# Substitutions in an antibody Fv modelled against a bacterial poly(A) polymerase

Target, bacterial poly(A) polymerase (possibly a single domain): MKIKNITDIDGFFKVIDSCQGKVELITGEGDRLNLKSKLCQYVSLTSILKTDVEIPELELVAYEPEDTEKIIKFLMKG

Starting antibody Fv: VH: QVQLQQSGTELVMPGASVKMSCKASGYTFKLYFIHWVKQRPGQGLEWIGSIFPLDGTTSHNEKFKGKATLTVDESSSTAYMQLSSLTSEDSAVYFCSRSGFISFPLNYWGQGTSVTVSS VL: DIVLTQSPAILSVSPGERVSFSCRASQNDDYDLHWYQQRTNESPRLIIKYTSELMSGIPSRFSGSGSGTDFTLSINSVESEDIADYYCQQEWDLPLTFGGGTKLELK

Backbone model:
């Protein structure tokens, strides 16, 4: 699922933290980040998700069906 | 095409400082991490740290905290590393490299800057 | 810090042989590794990212595999242009760390 311009950053990460399995961000260039990994602390996701500069396309992928549902519900609340 | 062009060879005295540059082209400079990597003669690779130009965030290998200072000049698309209090242990080739913005495969590399600290 | 142990330090093989490079991580995490080639007097070059994803322009004789703590880079038929040092790299935690490297030589 594609993501951009998330206004509730704290809510977004709370949903990710509630997921049971792997949740990844994937770029159009094929780079991947497991959002449950320690590496997530070291990249500037808040800056990237809030920037008014056009960023490369970001896709969010969950690998458990229940996690996909949680994320879809969050994104649709907008 | 992505290019990283580094400044030239430095011969410096112990105790001095050196500032080297890494000029980037072919991509949107502020959206990608710049990393610095040390390689001593005949030895392996050691990560020094990184900077994200969009927000100025830096991270350092603890070994290099206080030794290396990382900065960027977005208007010239140039990253800089300053090494202070130089000793013979600092004699090495220093590479800049670019990764993506969400992970750290180092997919573009400069040609390296050689630093020799005279004894 | 996460320690990456590469073995052996030197691989001496004849042209056309299959060769495998080993990288072992000090921690068992479900995370991927990246591999670099460095020829004499050149900058490192990313050849495989995320354990098995071959970079554009890298010959198909190169491949990567592994999981957990054990990762392998393979060349299924070594050519003279493959003479280089090979390094693995983790990004699971900072500082980023590289293995000590494996030198590939031809006999």
């Amino acid at each position: 699922m594609k993501i951009k311009n998330i206004t509730d950053i704290d809510g977004f990460f709370k949903v990710i933290d509630s997921c049971q399995g792997k949740v990844e961000l994937i770029t159009g260039e094929g780079d991947r980040l497991n959002l449950k990994s320690k590496l997530c602390q070291y990249v500037s996701l808040t800056s990237i998700l809030k920037t008014d500069v056009e960023i490369p396309e970001l896709e969010l992928v969950a690998y458990e069906p229940e996690d996909t549902e949680k994320i879809i519900k969050f994104l649709m609340k907008g | 095409q992505v290019q990283l062009q580094q400044s030239g060879t430095e011969l410096v005295m112990p105790g001095a400082s050196v500032k080297m540059s890494c000029k980037a082209s072919g991509y949107t400079f502020k959206l990608y991490f710049i990393h610095w990597v040390k390689q001593r003669p005949g030895q392996g690779l050691e990560w020094i740290g990184s900077i994200f130009p969009l927000d100025g965030t830096t991270s350092h290998n603890e070994k290099f905290k206080g030794k290396a200072t990382l900065t960027v000049d977005e208007s010239s698309s140039t990253a800089y590393m300053q090494l202070s209090s130089l000793t013979s242990e600092d004699s090495a080739v220093y590479f800049c490299s670019r990764s993506g913005f969400i992970s750290f495969p180092l997919n573009y590399w400069g040609q390296g800057t050689s630093v020799t600290v005279s004894s | 810090d996460i320690v990456l142990t590469q073995s052996p330090a030197i691989l001496s093989v004849s042209p056309g042989e299959r060769v495998s490079f080993s990288c072992r991580a000090s921690q068992n995490d479900d995370y991927d590794l990246h591999w670099y080639q460095q020829r004499t007097n050149e900058s490192p070059r990313l050849i495989i990212k995320y354990t098995s994803e071959l970079m554009s322009g890298i010959p198909s004789r190169f491949s990567g595999s592994g999981s957990g703590t054990d990762f392998t880079l393979s060349i299924n038929s070594v050519e003279s242009e493959d003479i280089a040092d090979y390094y693995c790299q983790q990004e699971w935690d900072l500082p980023l760390t590289f293995g000590g490297g494996t030198k590939l030589e031809l006999k």

The site combined a strand region of the target (Leu25 to Leu33), a helical stretch (Lys38 to Ile48) and a segment running from Thr51 to Leu58. Heavy-chain loops covered mostly hydrophobic surface, while the light chain met target Asp31, Arg32, Lys38, Leu39 and Tyr42. Residues were numbered sequentially along each chain, not by an antibody convention.

All structures and outcomes came from computational prediction, and none was measured experimentally. Each mutant was built on, and compared with, the best design up to that point, termed the reference.

## 1. Heavy-chain Tyr32 and light-chain Asp93

This mutant carried valine in place of heavy-chain Tyr32, which hydrogen-bonded to target Glu29, and asparagine in place of light-chain Asp93, which formed a salt bridge with target Lys38 and a hydrogen bond with target Tyr42. Predicted binding was reduced. Val32 made no stable contact, and the uncharged Asn93 only grazed Lys38. Either loss could have been responsible.

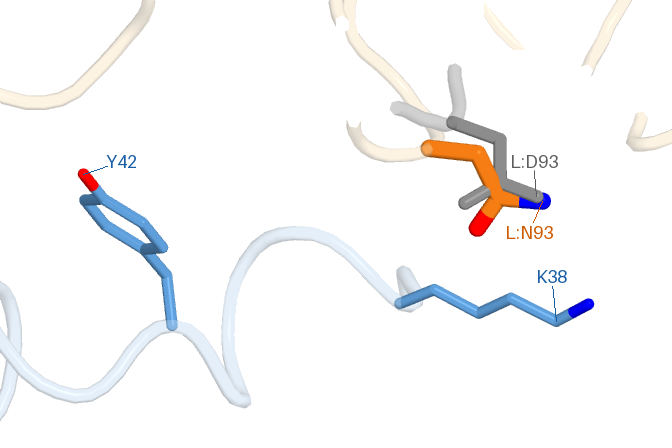
Asparagine in place of light-chain Asp93 near target Lys38 and Tyr42, with the old side chain gray, the new one orange and target residues blue. In every panel, a dashed line is a polar contact in that particular model; the description keeps to bonds found in a majority of the models.

## 2. Light-chain Glu91

Tyrosine was put in place of light-chain Glu91, a CDR-L3 residue lying against target Leu39. The mutant scored below the reference. Tyr91 still met Leu39, but the heavy chain gained polar contacts with target Glu29 while losing contacts with Ser44, Val53 and Pro56. The bulkier ring may have shifted how the Fv sat.

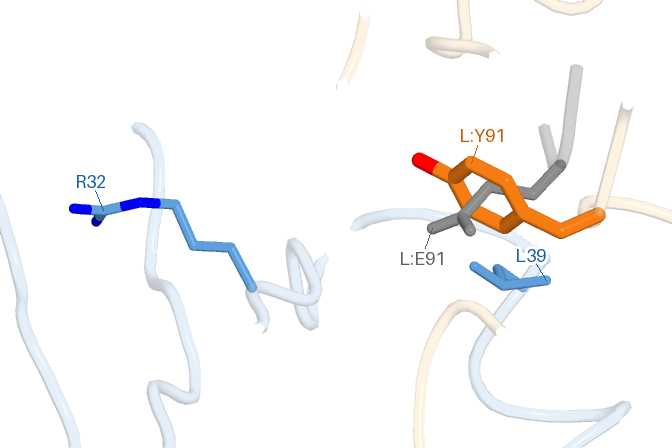
Tyrosine in place of light-chain Glu91, with target Arg32 and Leu39.

## 3. Heavy-chain Leu31 and light-chain Tyr50

Tryptophan replaced heavy-chain Leu31, which rested on target Val53 and Ile55. Valine replaced light-chain Tyr50, which lay along target Asp31 and Arg32 and hydrogen-bonded to the Arg32 backbone. Predicted affinity fell sharply, and the Fv could not be placed reliably. Crowding by the indole and loss of the tyrosine's contacts were both plausible causes.

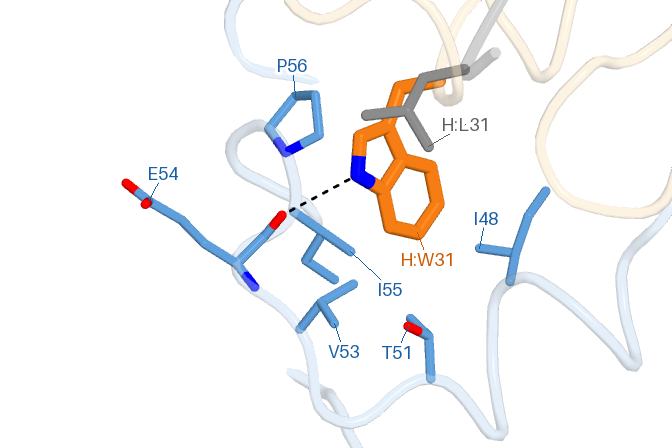
Tryptophan in place of heavy-chain Leu31, with target residues including Val53 and Ile55.

## 4. Heavy-chain Thr57

Valine was introduced in place of heavy-chain Thr57, a CDR-H2 residue that brushed target Ser44. Predicted binding was essentially unchanged, and the reference was kept. Val57 had no lasting contact, suggesting that the hydroxyl at this peripheral position had contributed little.

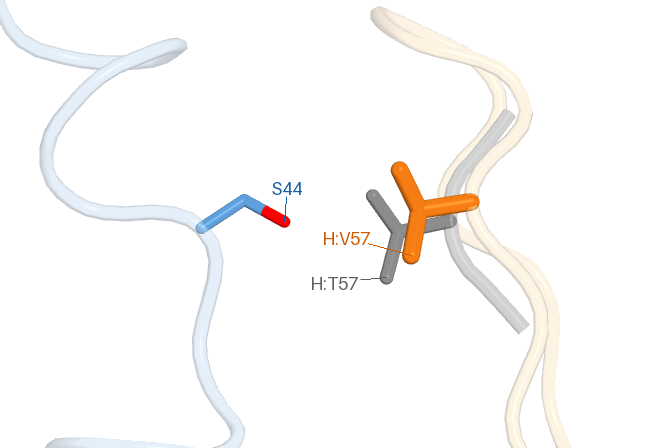
Valine in place of heavy-chain Thr57, with target Ser44.

## 5. Heavy-chain Leu54 and light-chain Tyr31

The substitutions were valine in place of heavy-chain Leu54, which packed against target Ser47 and Thr51, and leucine in place of light-chain Tyr31, which lightly touched target Asn34 and Ser37. The mutant came out behind in the prediction. Val54 scarcely reached Ser47, light-chain Leu31 made no stable contact, and heavy-chain Asp55 lost its hydrogen bond to target Ser44. A shorter side chain may have loosened CDR-H2, although its effect was not isolated.

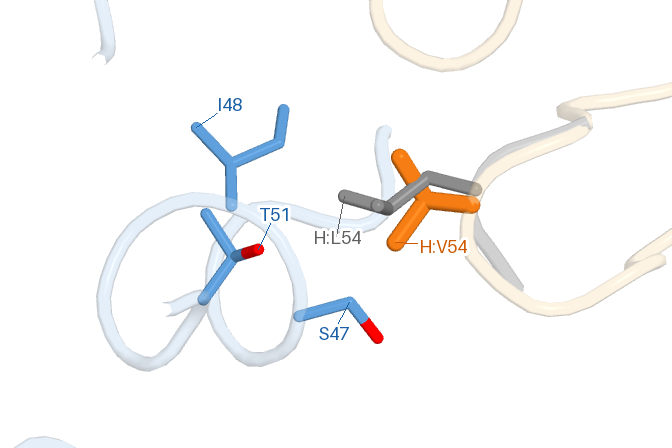
Valine in place of heavy-chain Leu54, with target Ser47, Ile48 and Thr51.

## 6. Heavy-chain Leu54

Glutamate alone was put in place of heavy-chain Leu54, the residue lying on target Ser47 and Thr51. Predicted affinity was lower. Glu54 did not engage the target, and CDR-H1 lost its packing against target Val53 and Glu29. A carboxylate, which is costly to withdraw from water, probably could not stand in for leucine's nonpolar surface.

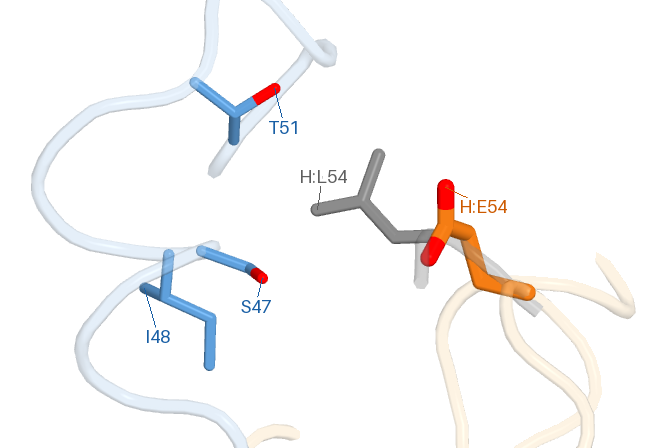
Glutamate in place of heavy-chain Leu54, with target Ser47, Ile48 and Thr51.

## 7. Heavy-chain Leu54 and Phe104

Aspartate in place of heavy-chain Leu54 was combined with leucine in place of heavy-chain Phe104, a CDR-H3 residue that contacted target Leu39. The mutant scored far below the reference and yielded no dependable model of the complex. A negative charge at position 54 had already proved unfavorable, but the smaller side chain at 104 may have added to the loss.

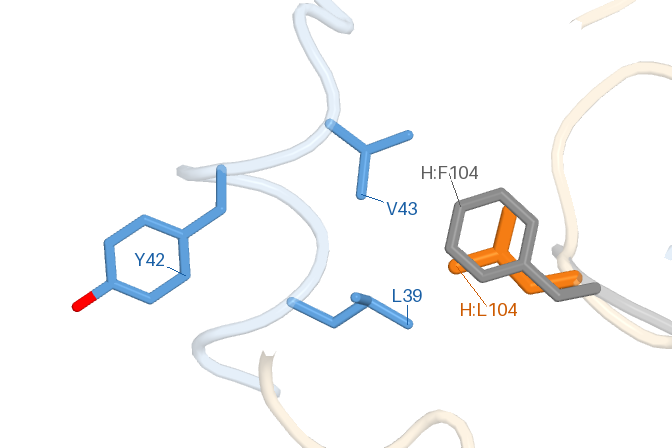
Leucine in place of heavy-chain Phe104, with target Leu39, Tyr42 and Val43.

## 8. Heavy-chain Tyr32 and light-chain Glu53

Phenylalanine took the place of heavy-chain Tyr32, the hydrogen-bond partner of target Glu29, and lysine that of light-chain Glu53, which formed a salt bridge with target Arg32. The two designs came out about level in the prediction, and the reference was retained. Phe32 made no stable contact, and Lys53 only skimmed target Glu29 and Gly30. Both original interactions therefore seemed dispensable, perhaps because water competes well for such polar groups.

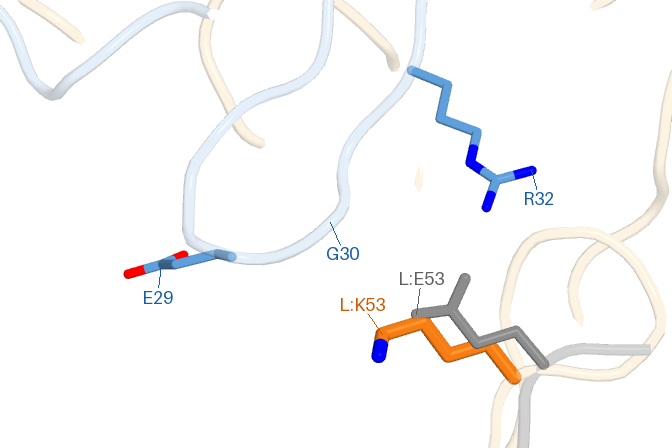
Lysine in place of light-chain Glu53, with target Glu29, Gly30 and Arg32.

## 9. Heavy-chain Phe52 and light-chain Tyr50

This mutant had aspartate in place of heavy-chain Phe52, which covered target Ser44 and Ile48, and proline in place of light-chain Tyr50, which lay on target Asp31 and Arg32. Predicted binding was greatly reduced, with no trustworthy orientation for the Fv. Charge beside Ile48 could have been costly, as could losing the tyrosine or distorting CDR-L2 with proline.

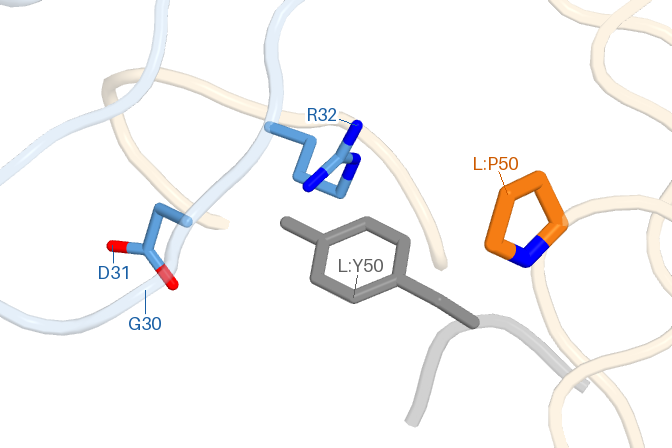
Proline in place of light-chain Tyr50, with target Gly30, Asp31 and Arg32.

## 10. Light-chain Tyr31 and Trp92

Tryptophan was put in place of light-chain Tyr31, at the margin near target Asn34 and Ser37, and glycine in place of light-chain Trp92, which leaned on target Lys38. Predicted affinity rose, and the mutant became the reference. Trp31 made no stable contact, and Gly92 only grazed Lys38 and Leu39, so their contacts did not explain the gain. Removing bulk from CDR-L3 might have eased the fit, but neither substitution was tested alone.

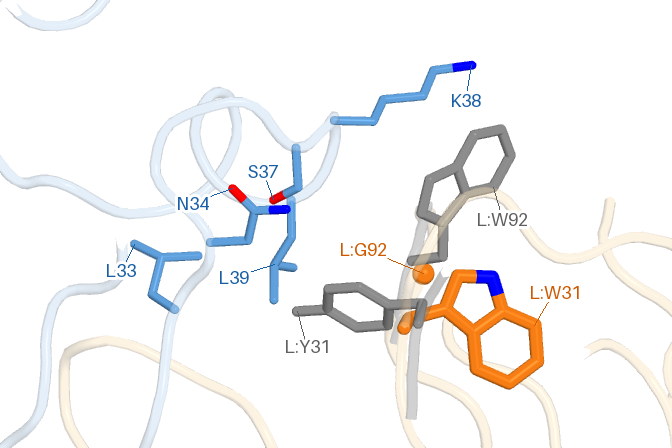
Glycine in place of light-chain Trp92 and tryptophan in place of light-chain Tyr31, with target residues including Asn34, Ser37, Lys38 and Leu39.

## 11. Heavy-chain Asn107

Glutamate replaced heavy-chain Asn107, a CDR-H3 residue with no consistent target contact. The mutant came out ahead in the prediction and was carried forward. Glu107 also stayed clear of the target, but other contacts shifted. Heavy-chain Phe33 reached target Val43, and heavy-chain Phe101 gained packing on Ile55 and a backbone hydrogen bond to Asp31 while leaving Thr27. Light-chain Lys49 lost its salt bridge to target Asp31. The benefit was presumably indirect, perhaps through the conformation of CDR-H3.

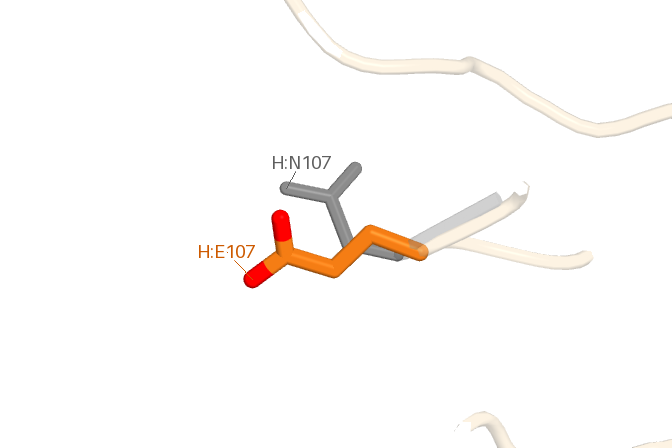
Glutamate in place of heavy-chain Asn107, with no target residue near enough to be drawn.

## 12. Heavy-chain Phe101

Arginine was introduced in place of heavy-chain Phe101, whose ring sat among target Ile48, Ile55, Pro56 and Leu58. Predicted affinity fell. Arg101 touched Thr27 and Pro56 and hydrogen-bonded to the Pro56 backbone, but no longer packed on Ile48, Ile55 or Leu58. The new hydrogen bond apparently could not compensate for losing an aromatic ring from this hydrophobic patch.

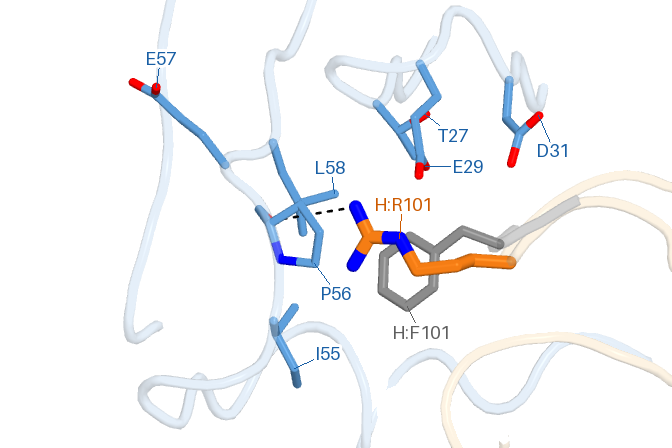
Arginine in place of heavy-chain Phe101, with target residues including Thr27, Ile55, Pro56 and Leu58.

## 13. Heavy-chain Ile102 and light-chain Lys49

Valine replaced heavy-chain Ile102, which contacted target Leu25, Asp31, Leu33 and Val43. Glycine replaced light-chain Lys49, a framework residue hydrogen-bonded to the backbone of target Gly30. The mutant scored below the reference. Val102 met Thr27, Asp31 and Leu33 but fell short of Leu25 and Val43, while Gly49 lost contact. Poorer hydrophobic filling, the missing lysine or both could have accounted for the result.

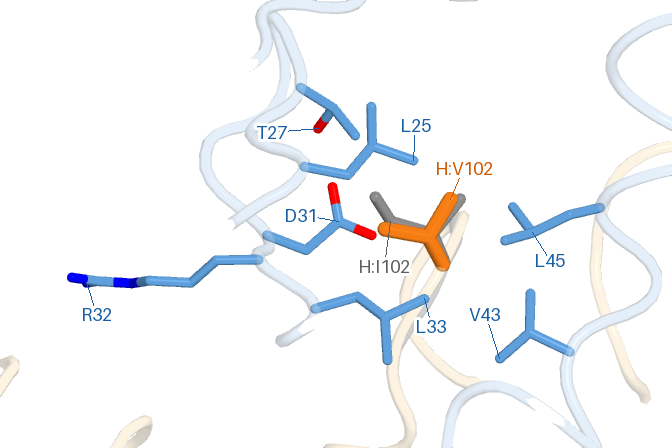
Valine in place of heavy-chain Ile102, with target residues including Leu25, Thr27, Leu33 and Val43.

## 14. Heavy-chain Ile102

Lysine alone was put in place of heavy-chain Ile102, which lay among target Leu25, Leu33 and Val43 and beside Asp31. Predicted affinity was much lower, and the modelled arrangement became unreliable. Burying a charge among these aliphatic side chains was the likely penalty, despite the nearby aspartate.

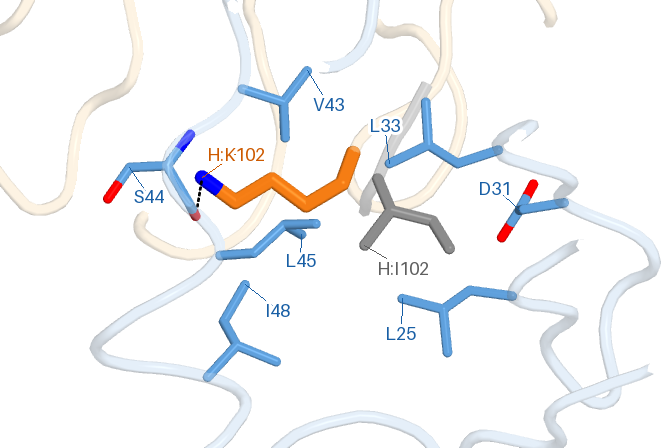
Lysine in place of heavy-chain Ile102, with target residues including Leu25, Asp31, Leu33 and Val43.

## 15. Heavy-chain Leu54 and light-chain Thr51

Serine took the place of heavy-chain Leu54, which now packed against target Ile48 as well as Ser47 and Thr51. Alanine took that of light-chain Thr51, which had no stable target contact. The mutant came out far behind in the prediction, without a credible docked structure. This agreed with a preference for a sizeable nonpolar residue at 54, though an effect of the alanine on CDR-L2 could not be excluded.

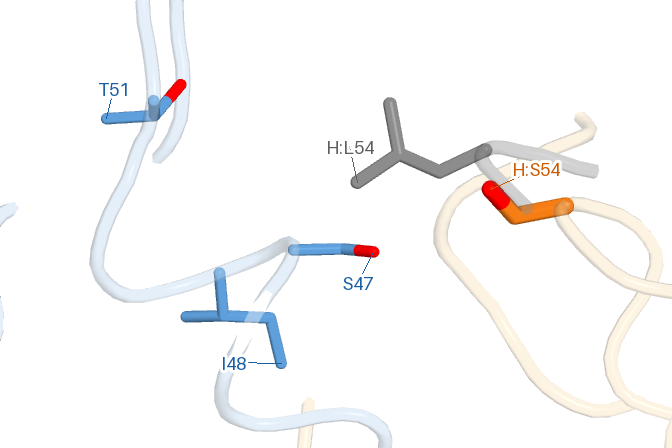
Serine in place of heavy-chain Leu54, with target Ser47, Ile48 and Thr51.

## 16. Heavy-chain Phe33 and Pro105

This mutant carried aspartate in place of heavy-chain Phe33, which touched target Val43, and alanine in place of heavy-chain Pro105, which made no consistent contact. Predicted binding was improved, and both substitutions entered the reference. Neither new residue engaged the target. Heavy-chain Phe101 regained target Thr27 but lost its backbone hydrogen bond to Asp31. Light-chain Lys49 restored its salt bridge to that aspartate, although heavy-chain Glu107 now brought a like charge close to it. CDR-H3 may have settled differently, but the cause of the gain remained unclear.

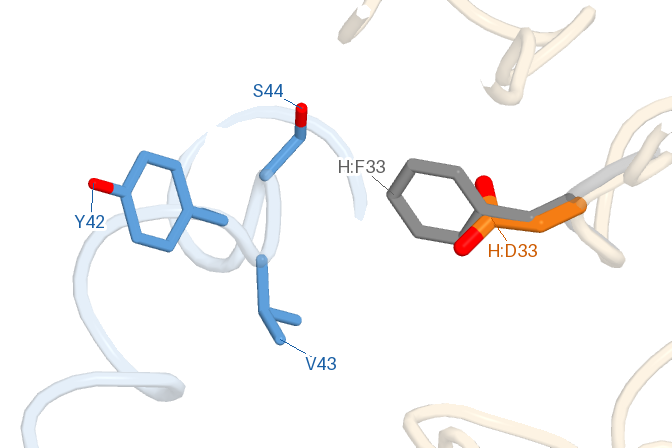
Aspartate in place of heavy-chain Phe33, with target Tyr42, Val43 and Ser44.

## 17. Heavy-chain Tyr32 and Phe101

Serine replaced heavy-chain Tyr32, the partner of target Glu29, and leucine replaced heavy-chain Phe101, which spanned target Thr27, Ile48, Ile55, Pro56 and Leu58. Predicted affinity fell steeply. Ser32 lost contact, and Leu101 retained only Ile48. Leucine seemed too small to cover the patch, although removing the ring at position 32 may also have mattered.

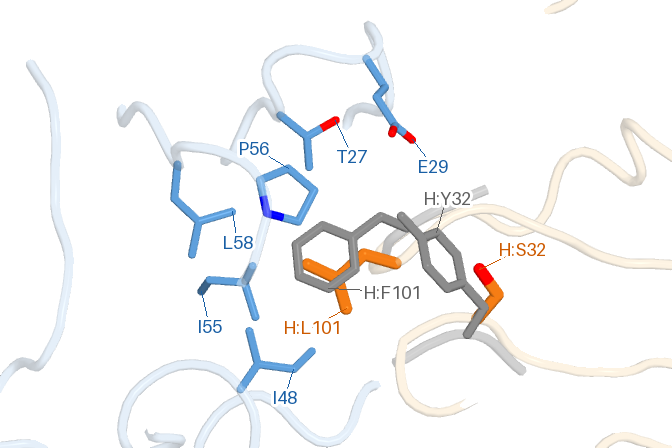
Leucine in place of heavy-chain Phe101 and serine in place of heavy-chain Tyr32, with target Thr27, Glu29, Ile48, Ile55, Pro56 and Leu58.

## 18. Heavy-chain Asp55 and Phe101

Lysine was put in place of heavy-chain Asp55, which hydrogen-bonded to target Ser44 and Ser47, and histidine in place of heavy-chain Phe101, on the hydrophobic patch around target Ile55. The mutant scored far below the reference. Lys55 merely brushed Ser47. His101 formed a backbone hydrogen bond to target Asp31 but packed only on Ile55. Lysine's inability to accept the serines' hydrogen bonds and histidine's smaller, more polar ring could each have contributed.

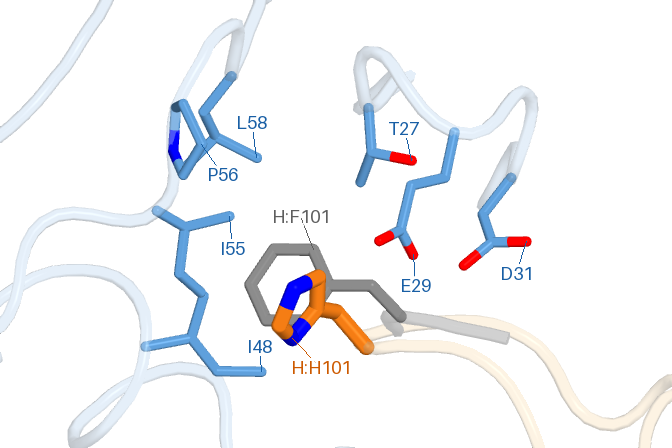
Histidine in place of heavy-chain Phe101, with target residues including Thr27, Ile48, Ile55, Pro56 and Leu58.

## The final design and the target's preferences

Mutant 16 was the best design overall, with a confidently modelled interface and much higher predicted affinity than the starting Fv. It carried light-chain Trp31 and Gly92 and heavy-chain Asp33, Ala105 and Glu107.

Final sequences: VH: QVQLQQSGTELVMPGASVKMSCKASGYTFKLYDIHWVKQRPGQGLEWIGSIFPLDGTTSHNEKFKGKATLTVDESSSTAYMQLSSLTSEDSAVYFCSRSGFISFALEYWGQGTSVTVSS VL: DIVLTQSPAILSVSPGERVSFSCRASQNDDWDLHWYQQRTNESPRLIIKYTSELMSGIPSRFSGSGSGTDFTLSINSVESEDIADYYCQQEGDLPLTFGGGTKLELK

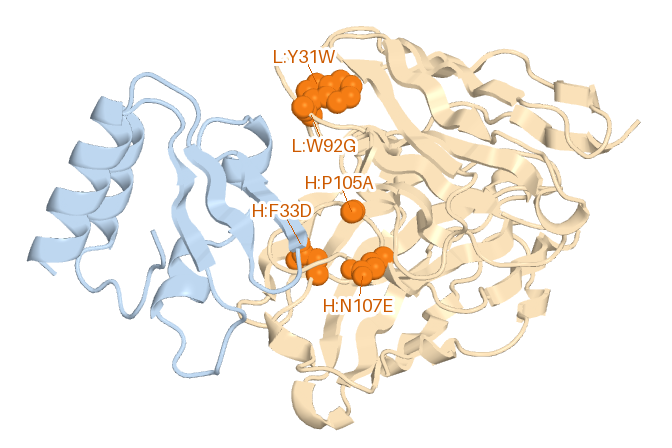
The final complex, with the target pale blue, the Fv pale orange and side chains that differ from the start shown as orange spheres.

The predictions favored a hydrophobic heavy-chain core: phenylalanine at 101 over target Thr27, Ile48, Ile55, Pro56 and Leu58; isoleucine at 102 against Leu25 and Val43; and leucine at 54 on Ser47, Ile48 and Thr51. Charge at each of these positions was unfavorable on its own, and smaller residues lost in every pairing tried.

On evidence from paired substitutions only, the predictions also favored keeping the nonpolar heavy-chain Leu31, Phe52 and Phe104, a hydrogen-bond acceptor at heavy-chain 55 for target Ser44 and Ser47, and an aromatic ring at heavy-chain 32. The same applied to light-chain Tyr50 and Lys49 near target Asp31, and to light-chain Asp93 beside target Lys38. Heavy-chain 57 and light-chain 53 appeared tolerant, whereas tyrosine at light-chain 91 was disfavored.

The predicted gains all came from new residues with little or no direct target contact. The predictions thus favored varying the surrounding loop positions while avoiding added charge or lost bulk in the hydrophobic core.